# Fitting a minibinder to a DinB-like protein

A single tryptophan sits in the site we are looking at, among phenylalanines, histidines and acidic side chains. It belongs to our target, a DinB-like domain-containing protein from Bacillaceae.

Here is the target: MNQLEESRLMVDWVEQLNEVKEELFFMPIQEGKCSPAEIFAHLTAWDQYTLEQHFESIGEGMVQFDPFPDFDSFNAKAAAQARNGADKSQLIREFMETRLRIIQYVESMPEEKRKQSFWIGSHRFTIESYIEDFLEHDRHHRKQIDKAVGIEEM

And here is the starting minibinder, 65 residues long: MSAFQVAARELYFLLRFQTVFGDEEYKEKIKKIVEKLKRMSDEMTPEEKEELKELLRQYRKIAKR

Folding the sequences together gives this model.
């Protein structure tokens, strides 16, 4: 399966979460852990950051970027936004829209461009390797959410 | 991929995406990877040394929590 096909399947799975009860979506997946709402806010924040800071500029020819932001602060801010009045359908919609923009942007690129190196600080990527990190991240959180919302099987 | 590259990528993934949300089960795994990377330091290229410095900056903030 190519990467963009898997990413579209992730979007389809996320849309199905509209059927999860609102209260369950905002409950921690386990005591002391994030809720699904916080997880989607986190996924969307990183997707937005990547699209806006990296992918669009790579399309314009840039290959060297500033180091990643402080992960701890970035993630805490994203989680706080989920707790500040967003509803389930809004969080799902924002993820789906942002992820579809990434997919469309990568589809518009020549395949050779997806293999060109770029650097975020000292870390080397290609668009292909960066998308694979997204997919691994998706699989991780999908597994967590599937486990937590077992009363509504997907 | 070199042993450094495998461990560094795994550490990036854990620090960026997995542990910030209260996933204490990854705390010991992160610590082990950090110690493994530190033991490699004498054999690293200059680029790998700079990458490790960036990773350790991220790790120290999380380790203080």
């Amino acid at each position: 399966m190519n990467q963009l096909e898997e990413s579209r399947l992730m979007v389809d799975w996320v849309e199905q979460l509209n059927e999860v009860k609102e209260e369950l979506f905002f409950m921690p997946i386990q005591e002391g852990k994030c809720s699904p709402a916080e997880i989607f806010a986190h996924l969307t924040a990183w997707d937005q950051y990547t699209l806006e800071q990296h992918f669009e500029s790579i399309g314009e020819g840039m290959v060297q970027f500033d180091p990643f932001p402080d992960f701890d602060s970035f993630n805490a801010k994203a989680a706080a936004q989920a707790r500040n009045g967003a509803d389930k359908s809004q969080l799902i919609r924002e993820f789906m829209e942002t992820r579809l923009r990434i997919i469309q942007y990568v589809e518009s690129m020549p395949e050779e461009k997806r293999k060109q190196s770029f650097w975020i600080g000292s870390h080397r990527f290609t668009i292909e390797s960066y998308i694979e990190d997204f997919l691994e991240h998706d699989r991780h959180h999908r597994k967590q959410i599937d486990k937590a919302v077992g009363i509504e099987e997907m | 991929m070199s042993a450094f590259q495998v461990a560094a990528r795994e550490l990036y993934f854990l620090l960026r995406f997995q542990t910030v949300f209260g996933d204490e089960e990854y705390k010991e795994k992160i610590k082990k990877i950090v110690e493994k990377l530190k033991r490699m330091s004498d054999e690293m290229t200059p680029e790998e040394k700079e990458e490790l410095k960036e990773l350790l900056r991220q790790y120290r903030k999380i380790a203080k929590r």

Every structure and outcome is computed rather than measured, with effects judged by comparing predicted interfaces.

At the start, the binder's first helix lays R16 against the target's tryptophan, W46, and against F68 and F71. Its second helix reaches target H140, and its third runs from target S122 to D72. Each step mutates the baseline, the best binder so far.

## Step 1: L15N/Y26I

With L15N/Y26I, predicted affinity falls sharply. Binder L15 rests against target F71, and Y26 against target H140, but the variant cannot be placed reliably. Losing a greasy side chain and an aromatic ring may both matter. We keep the starting design.

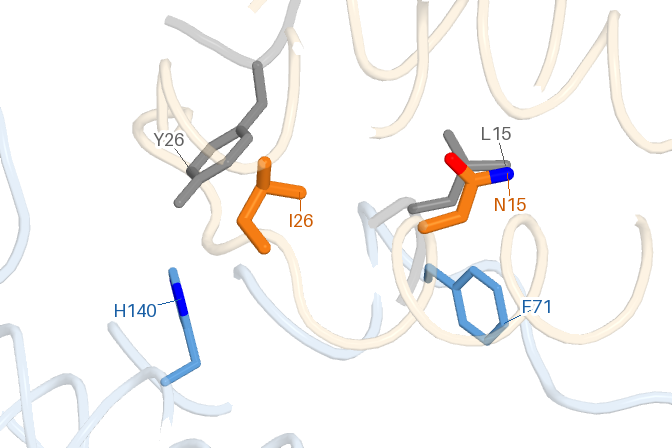
L15N/Y26I near target F71 and H140, with old side chains gray, new ones orange and target residues blue. In every panel, a dashed line is a polar contact in that particular model; some don't hold up in repeat predictions, and the text doesn't count them.

## Step 2: F13M/E51I

F13M/E51I comes out ahead in the prediction and becomes the baseline. The binder shifts. Where F13 touched target E136 and H137, M13 nestles among target F68, F125, Y130 and D133, a largely aromatic patch that plausibly suits flexible, nonpolar methionine. In the third helix, I51 gives up glutamate's hydrogen bond to target H123 and leans on S122. We cannot divide the credit.

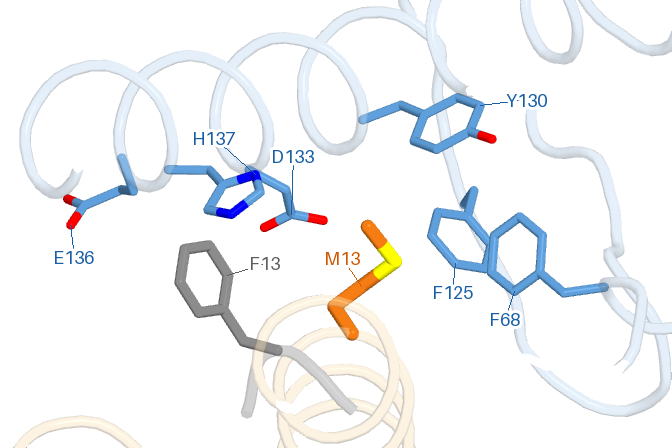
F13M with target F68, F125, Y130, D133, E136 and H137.

## Step 3: A8G/R65E

A8G/R65E leaves predicted affinity about level, so the baseline stays. Binder position 8 only grazes target H123 either way. At the tail, R65 has a salt bridge to target D72, while E65 finds no lasting partner. That bridge seems dispensable.

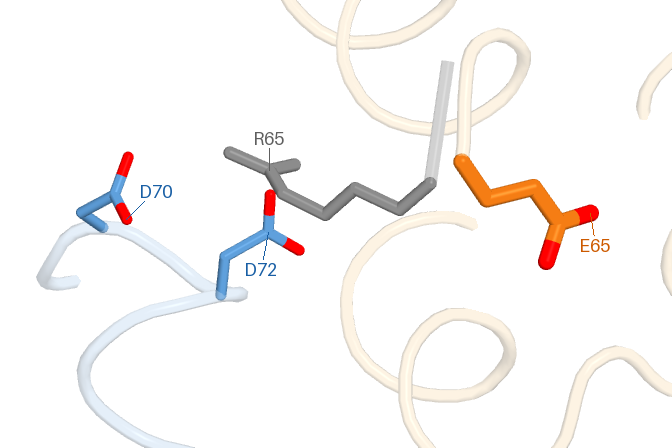
R65E with target D70 and D72.

## Step 4: E25D/Y26W

For E25D/Y26W the prediction is essentially a tie, and neither is kept. In the second helix, the shorter D25 lets go of target H140. W26 retains tyrosine's contacts with target H137 and H140 and adds E136. A larger ring apparently fits beside these histidines.

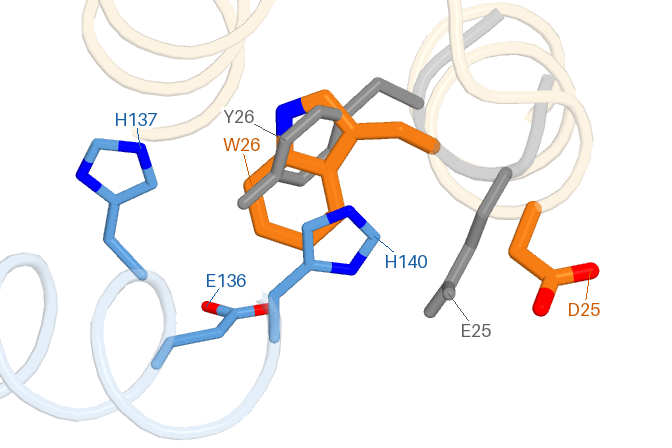
E25D/Y26W with target E136, H137 and H140.

## Step 5: E24Y

E24Y makes little difference to predicted affinity. Neither side chain at this second-helix position holds a consistent contact with the target, which probably explains the indifference. The baseline stands.

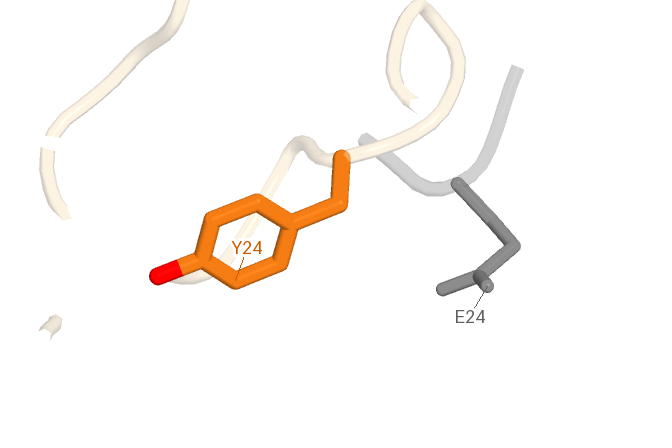
E24Y, with no target residue close enough to draw.

## Step 6: T19Q/Y26N

T19Q/Y26N comes out behind in the prediction and is dropped. Binder T19 touches target F71 and hydrogen-bonds to N75; the longer Q19 trades both for contact with target D72. Without a ring, binder N26 keeps target H140 but loses H137. Either loss could outweigh the contacts gained elsewhere.

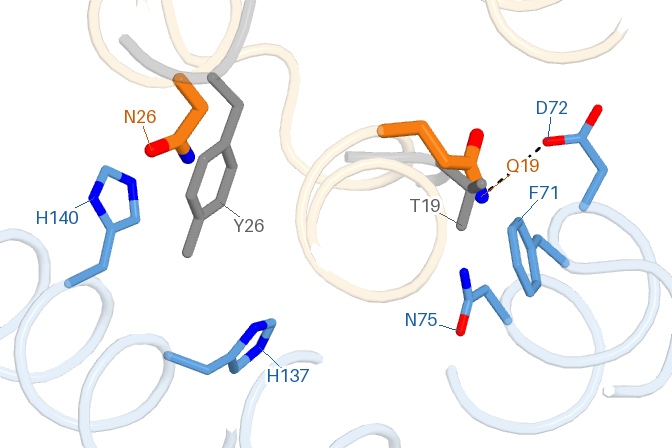
T19Q/Y26N with target F71, D72, N75, H137 and H140.

## Step 7: T19S/L55D

Predicted affinity rises with T19S/L55D, and we carry both forward. Binder S19 preserves the contact with target F71 and the hydrogen bond to N75, so threonine's methyl looks unnecessary. In the third helix, D55 hydrogen-bonds to target H123, which leucine merely touched. Binder R9 also gains contact with target R124. The new bond is an appealing explanation, but neither mutation is tested alone.

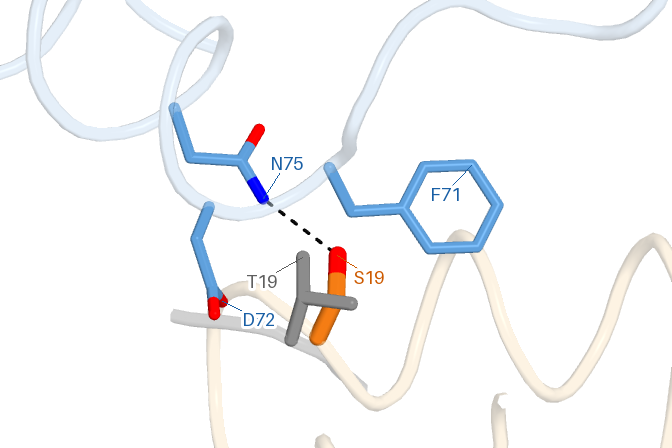
T19S with target F71, D72 and N75.

## Step 8: R9L/F21W

R9L/F21W lands far behind in the prediction, and the baseline holds. Binder R9 lies along target R124, F125 and S129 and forms a salt bridge with D133, which leucine cannot do. Loop residue F21, brushing target K33 and C34, becomes bulkier. No dependable arrangement emerges, so lost charge and crowding both remain suspects.

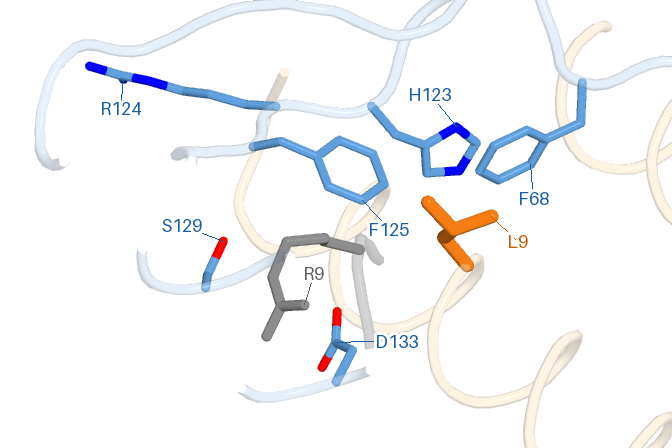
R9L overlaid on the earlier pose, with target F68, H123, R124, F125, S129 and D133.

## Step 9: M13D

With M13D alone, predicted affinity is much lower, and we keep methionine. The model gives no trustworthy placement. Aspartate would put a negative charge among the target's F68, F125 and Y130, right beside acidic D133, so poor burial and repulsion are likely causes.

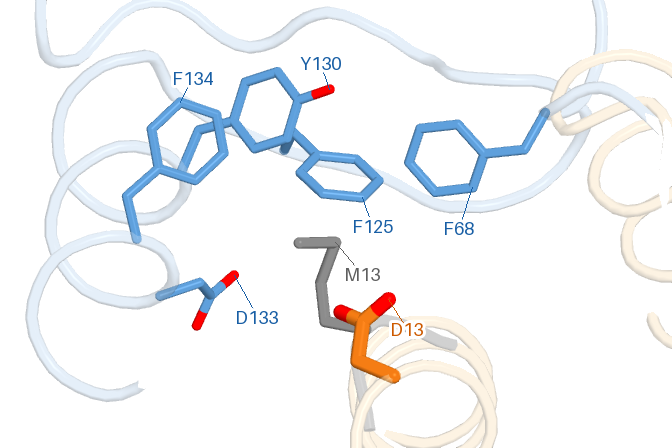
M13D overlaid on the earlier pose, with target F68, F125, Y130, D133 and F134.

## Step 10: R9Q/I62K

R9Q/I62K sends predicted affinity steeply down and is discarded. Glutamine lacks the charge that pairs binder R9 with target D133, while lysine puts a charge where third-helix I62 meets target F71. The binding geometry becomes uncertain. We again suspect the arginine matters, but again it has company.

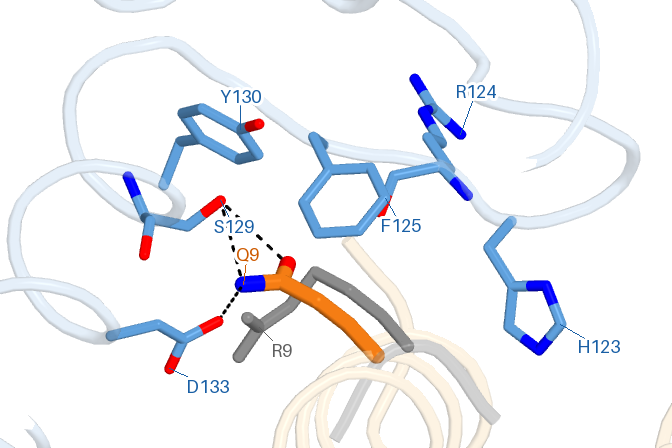
R9Q with target H123, R124, F125, S129, Y130 and D133.

## Step 11: A8Q/S19I

Predicted affinity is far lower for A8Q/S19I, so the baseline remains. Binder Q8, like alanine, only skims target H123. I19 touches target F71 and D72 but has no hydroxyl to bond with N75, and binder Y26 loses target H137. This fits a preference for a small hydroxyl at 19, though Q8 may contribute.

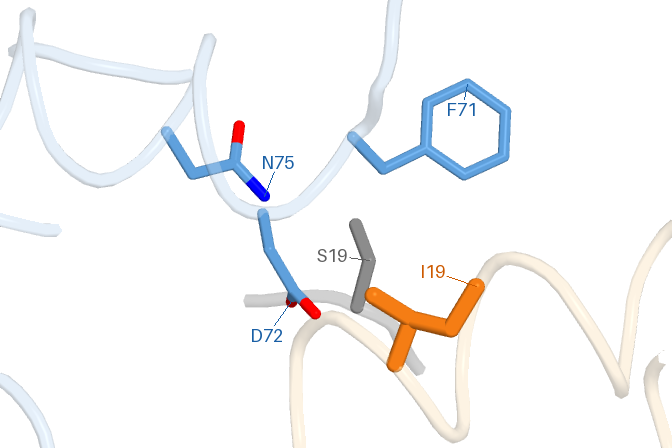
S19I with target F71, D72 and N75.

## Step 12: F17L

F17L comes out far behind in the prediction and is not kept. In the first helix, F17 sits against target D133 and H137. The variant docks differently, with L17 beside target M96 and E97. The flat ring may help hold the binder in its place.

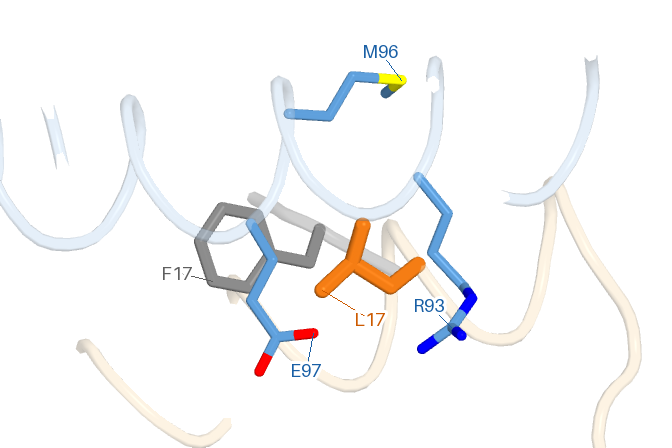
F17L with the old binder overlaid on the new pose, near target R93, M96 and E97.

## Step 13: F21Y

Predicted affinity falls a long way with F21Y, and phenylalanine stays. Binder F21 lightly touches target K33 and C34; Y21 brushes only K33, and binder R9 loses target R124. Perhaps the added hydroxyl is hard to accommodate, but these small contact changes do not explain so large a drop.

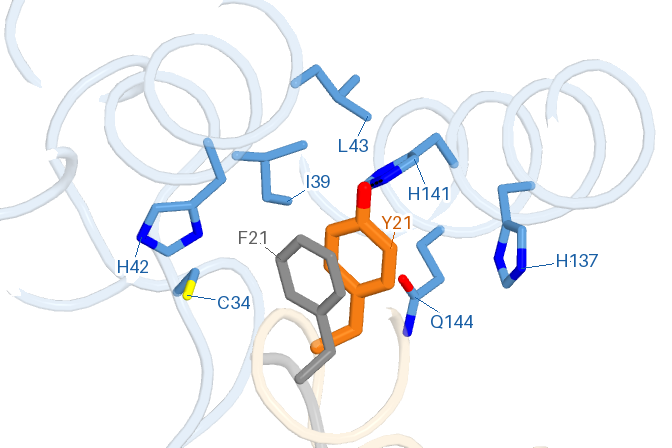
F21Y with target C34, I39, H42, L43, H137, H141 and Q144.

## Step 14: M13L/I51E

M13L/I51E finishes well behind the baseline in the prediction and is set aside. The variant has no convincing docked position. Branched leucine may fit the target's aromatic patch less well than methionine, or restoring glutamate may disturb binder I51's contact with target S122 and H123. We cannot tell which.

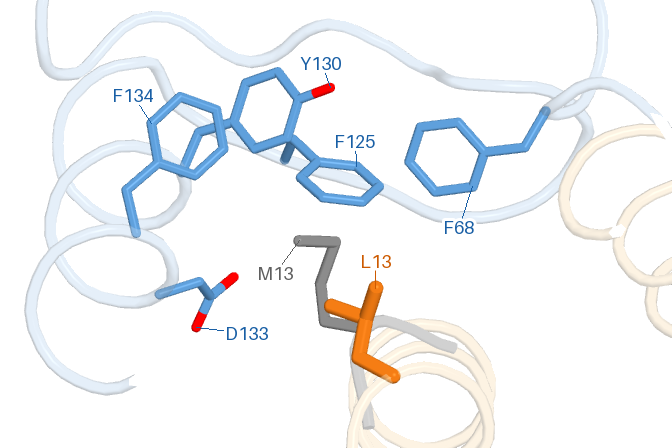
M13L overlaid on the earlier pose, with target F68, F125, Y130, D133 and F134.

## Step 15: Q18F

Predicted affinity is higher with Q18F, our new baseline. Neither Q18 in the outgoing baseline nor F18 keeps steady contact with the target, although binder F21 now reaches target E38. The phenylalanine might settle the end of the first helix and its loop, but the contacts leave the cause open.

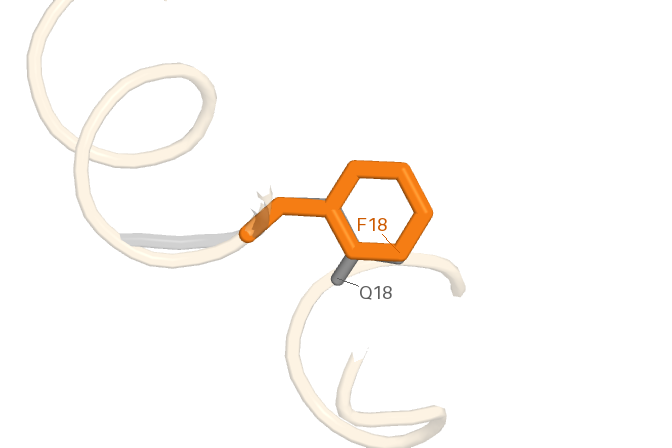
Q18F, with no target residue close enough to draw.

## Step 16: F17L

F17L, now alongside F18, lowers predicted affinity, and we retain F17. Leucine keeps target H137 but loses D133, and binder F21 slips off target E38 and H42. A new salt bridge from binder D23 to target K33 apparently cannot compensate. Both backgrounds favor the ring.

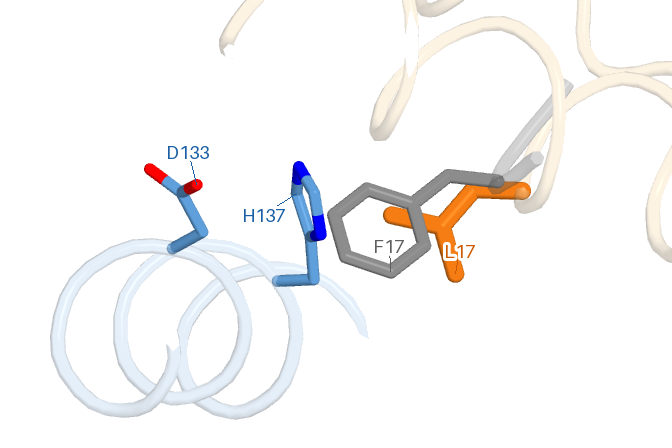
F17L with target D133 and H137.

## Step 17: L15W

L15W comes out behind in the prediction, leaving the baseline intact. Binder W15 presses against target F71, which L15 now only grazes. However, binder I51 loses target H123, and K61 loses its salt bridge to target D70. The bulky ring may nudge the third helix aside.

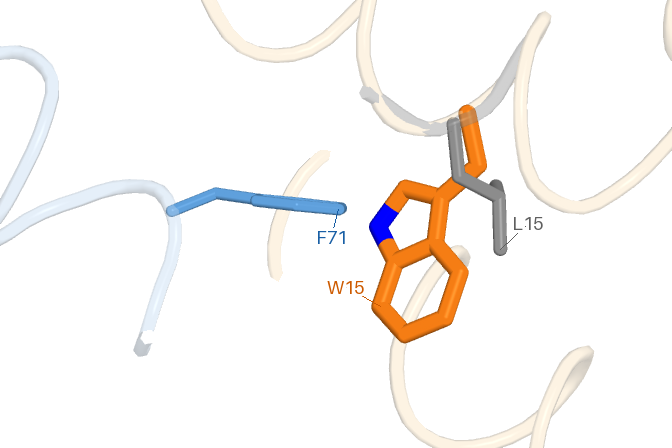
L15W with target F71.

## What this target wants

The best design carries F13M/Q18F/T19S/E51I/L55D. It comes out far ahead of the start in the prediction, with a confidently modelled interface.

Here is its sequence: MSAFQVAARELYMLLRFFSVFGDEEYKEKIKKIVEKLKRMSDEMTPEEKEILKEDLRQYRKIAKR

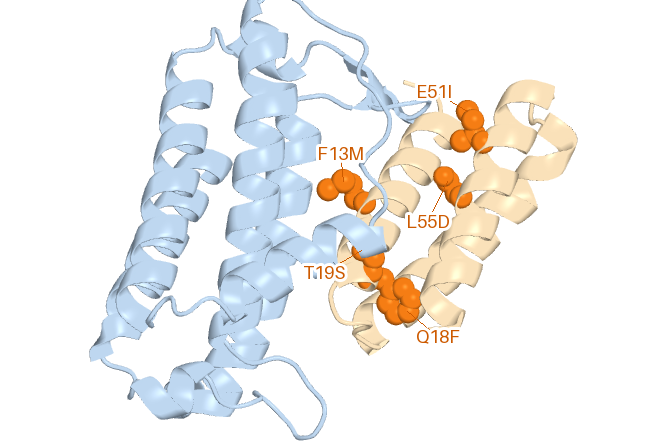
The final complex, with the target pale blue, the binder pale orange and side chains that differ from the start as orange spheres.

The predictions favor an interface carried by the binder's first helix: methionine at 13 among target F68, F125 and Y130, and phenylalanine at 17 against target H137. Arginine at 9 beside target D133 and a small hydroxyl at 19 for target N75 also look preferable, on evidence from paired mutations. Binder Y12 and R16 contact target F68, with R16 also reaching W46, but neither is varied.

Beyond that core, they favor phenylalanine at binder position 18, apparently indirectly, and at 21, which ends up against the target's C34, E38, I39, H42 and H141. An aromatic ring at binder position 26 seems to suit target H137 and H140. Binder I51 and D55 offer target H123 a nonpolar contact and a hydrogen bond, though each arrives with another mutation.

Binder positions 24 and 65 look forgiving. What the predictions warn against is aspartate at 13, leucine at 17, tyrosine at 21 and tryptophan at 15, and, less certainly, removing the charge at 9 or the hydroxyl at 19.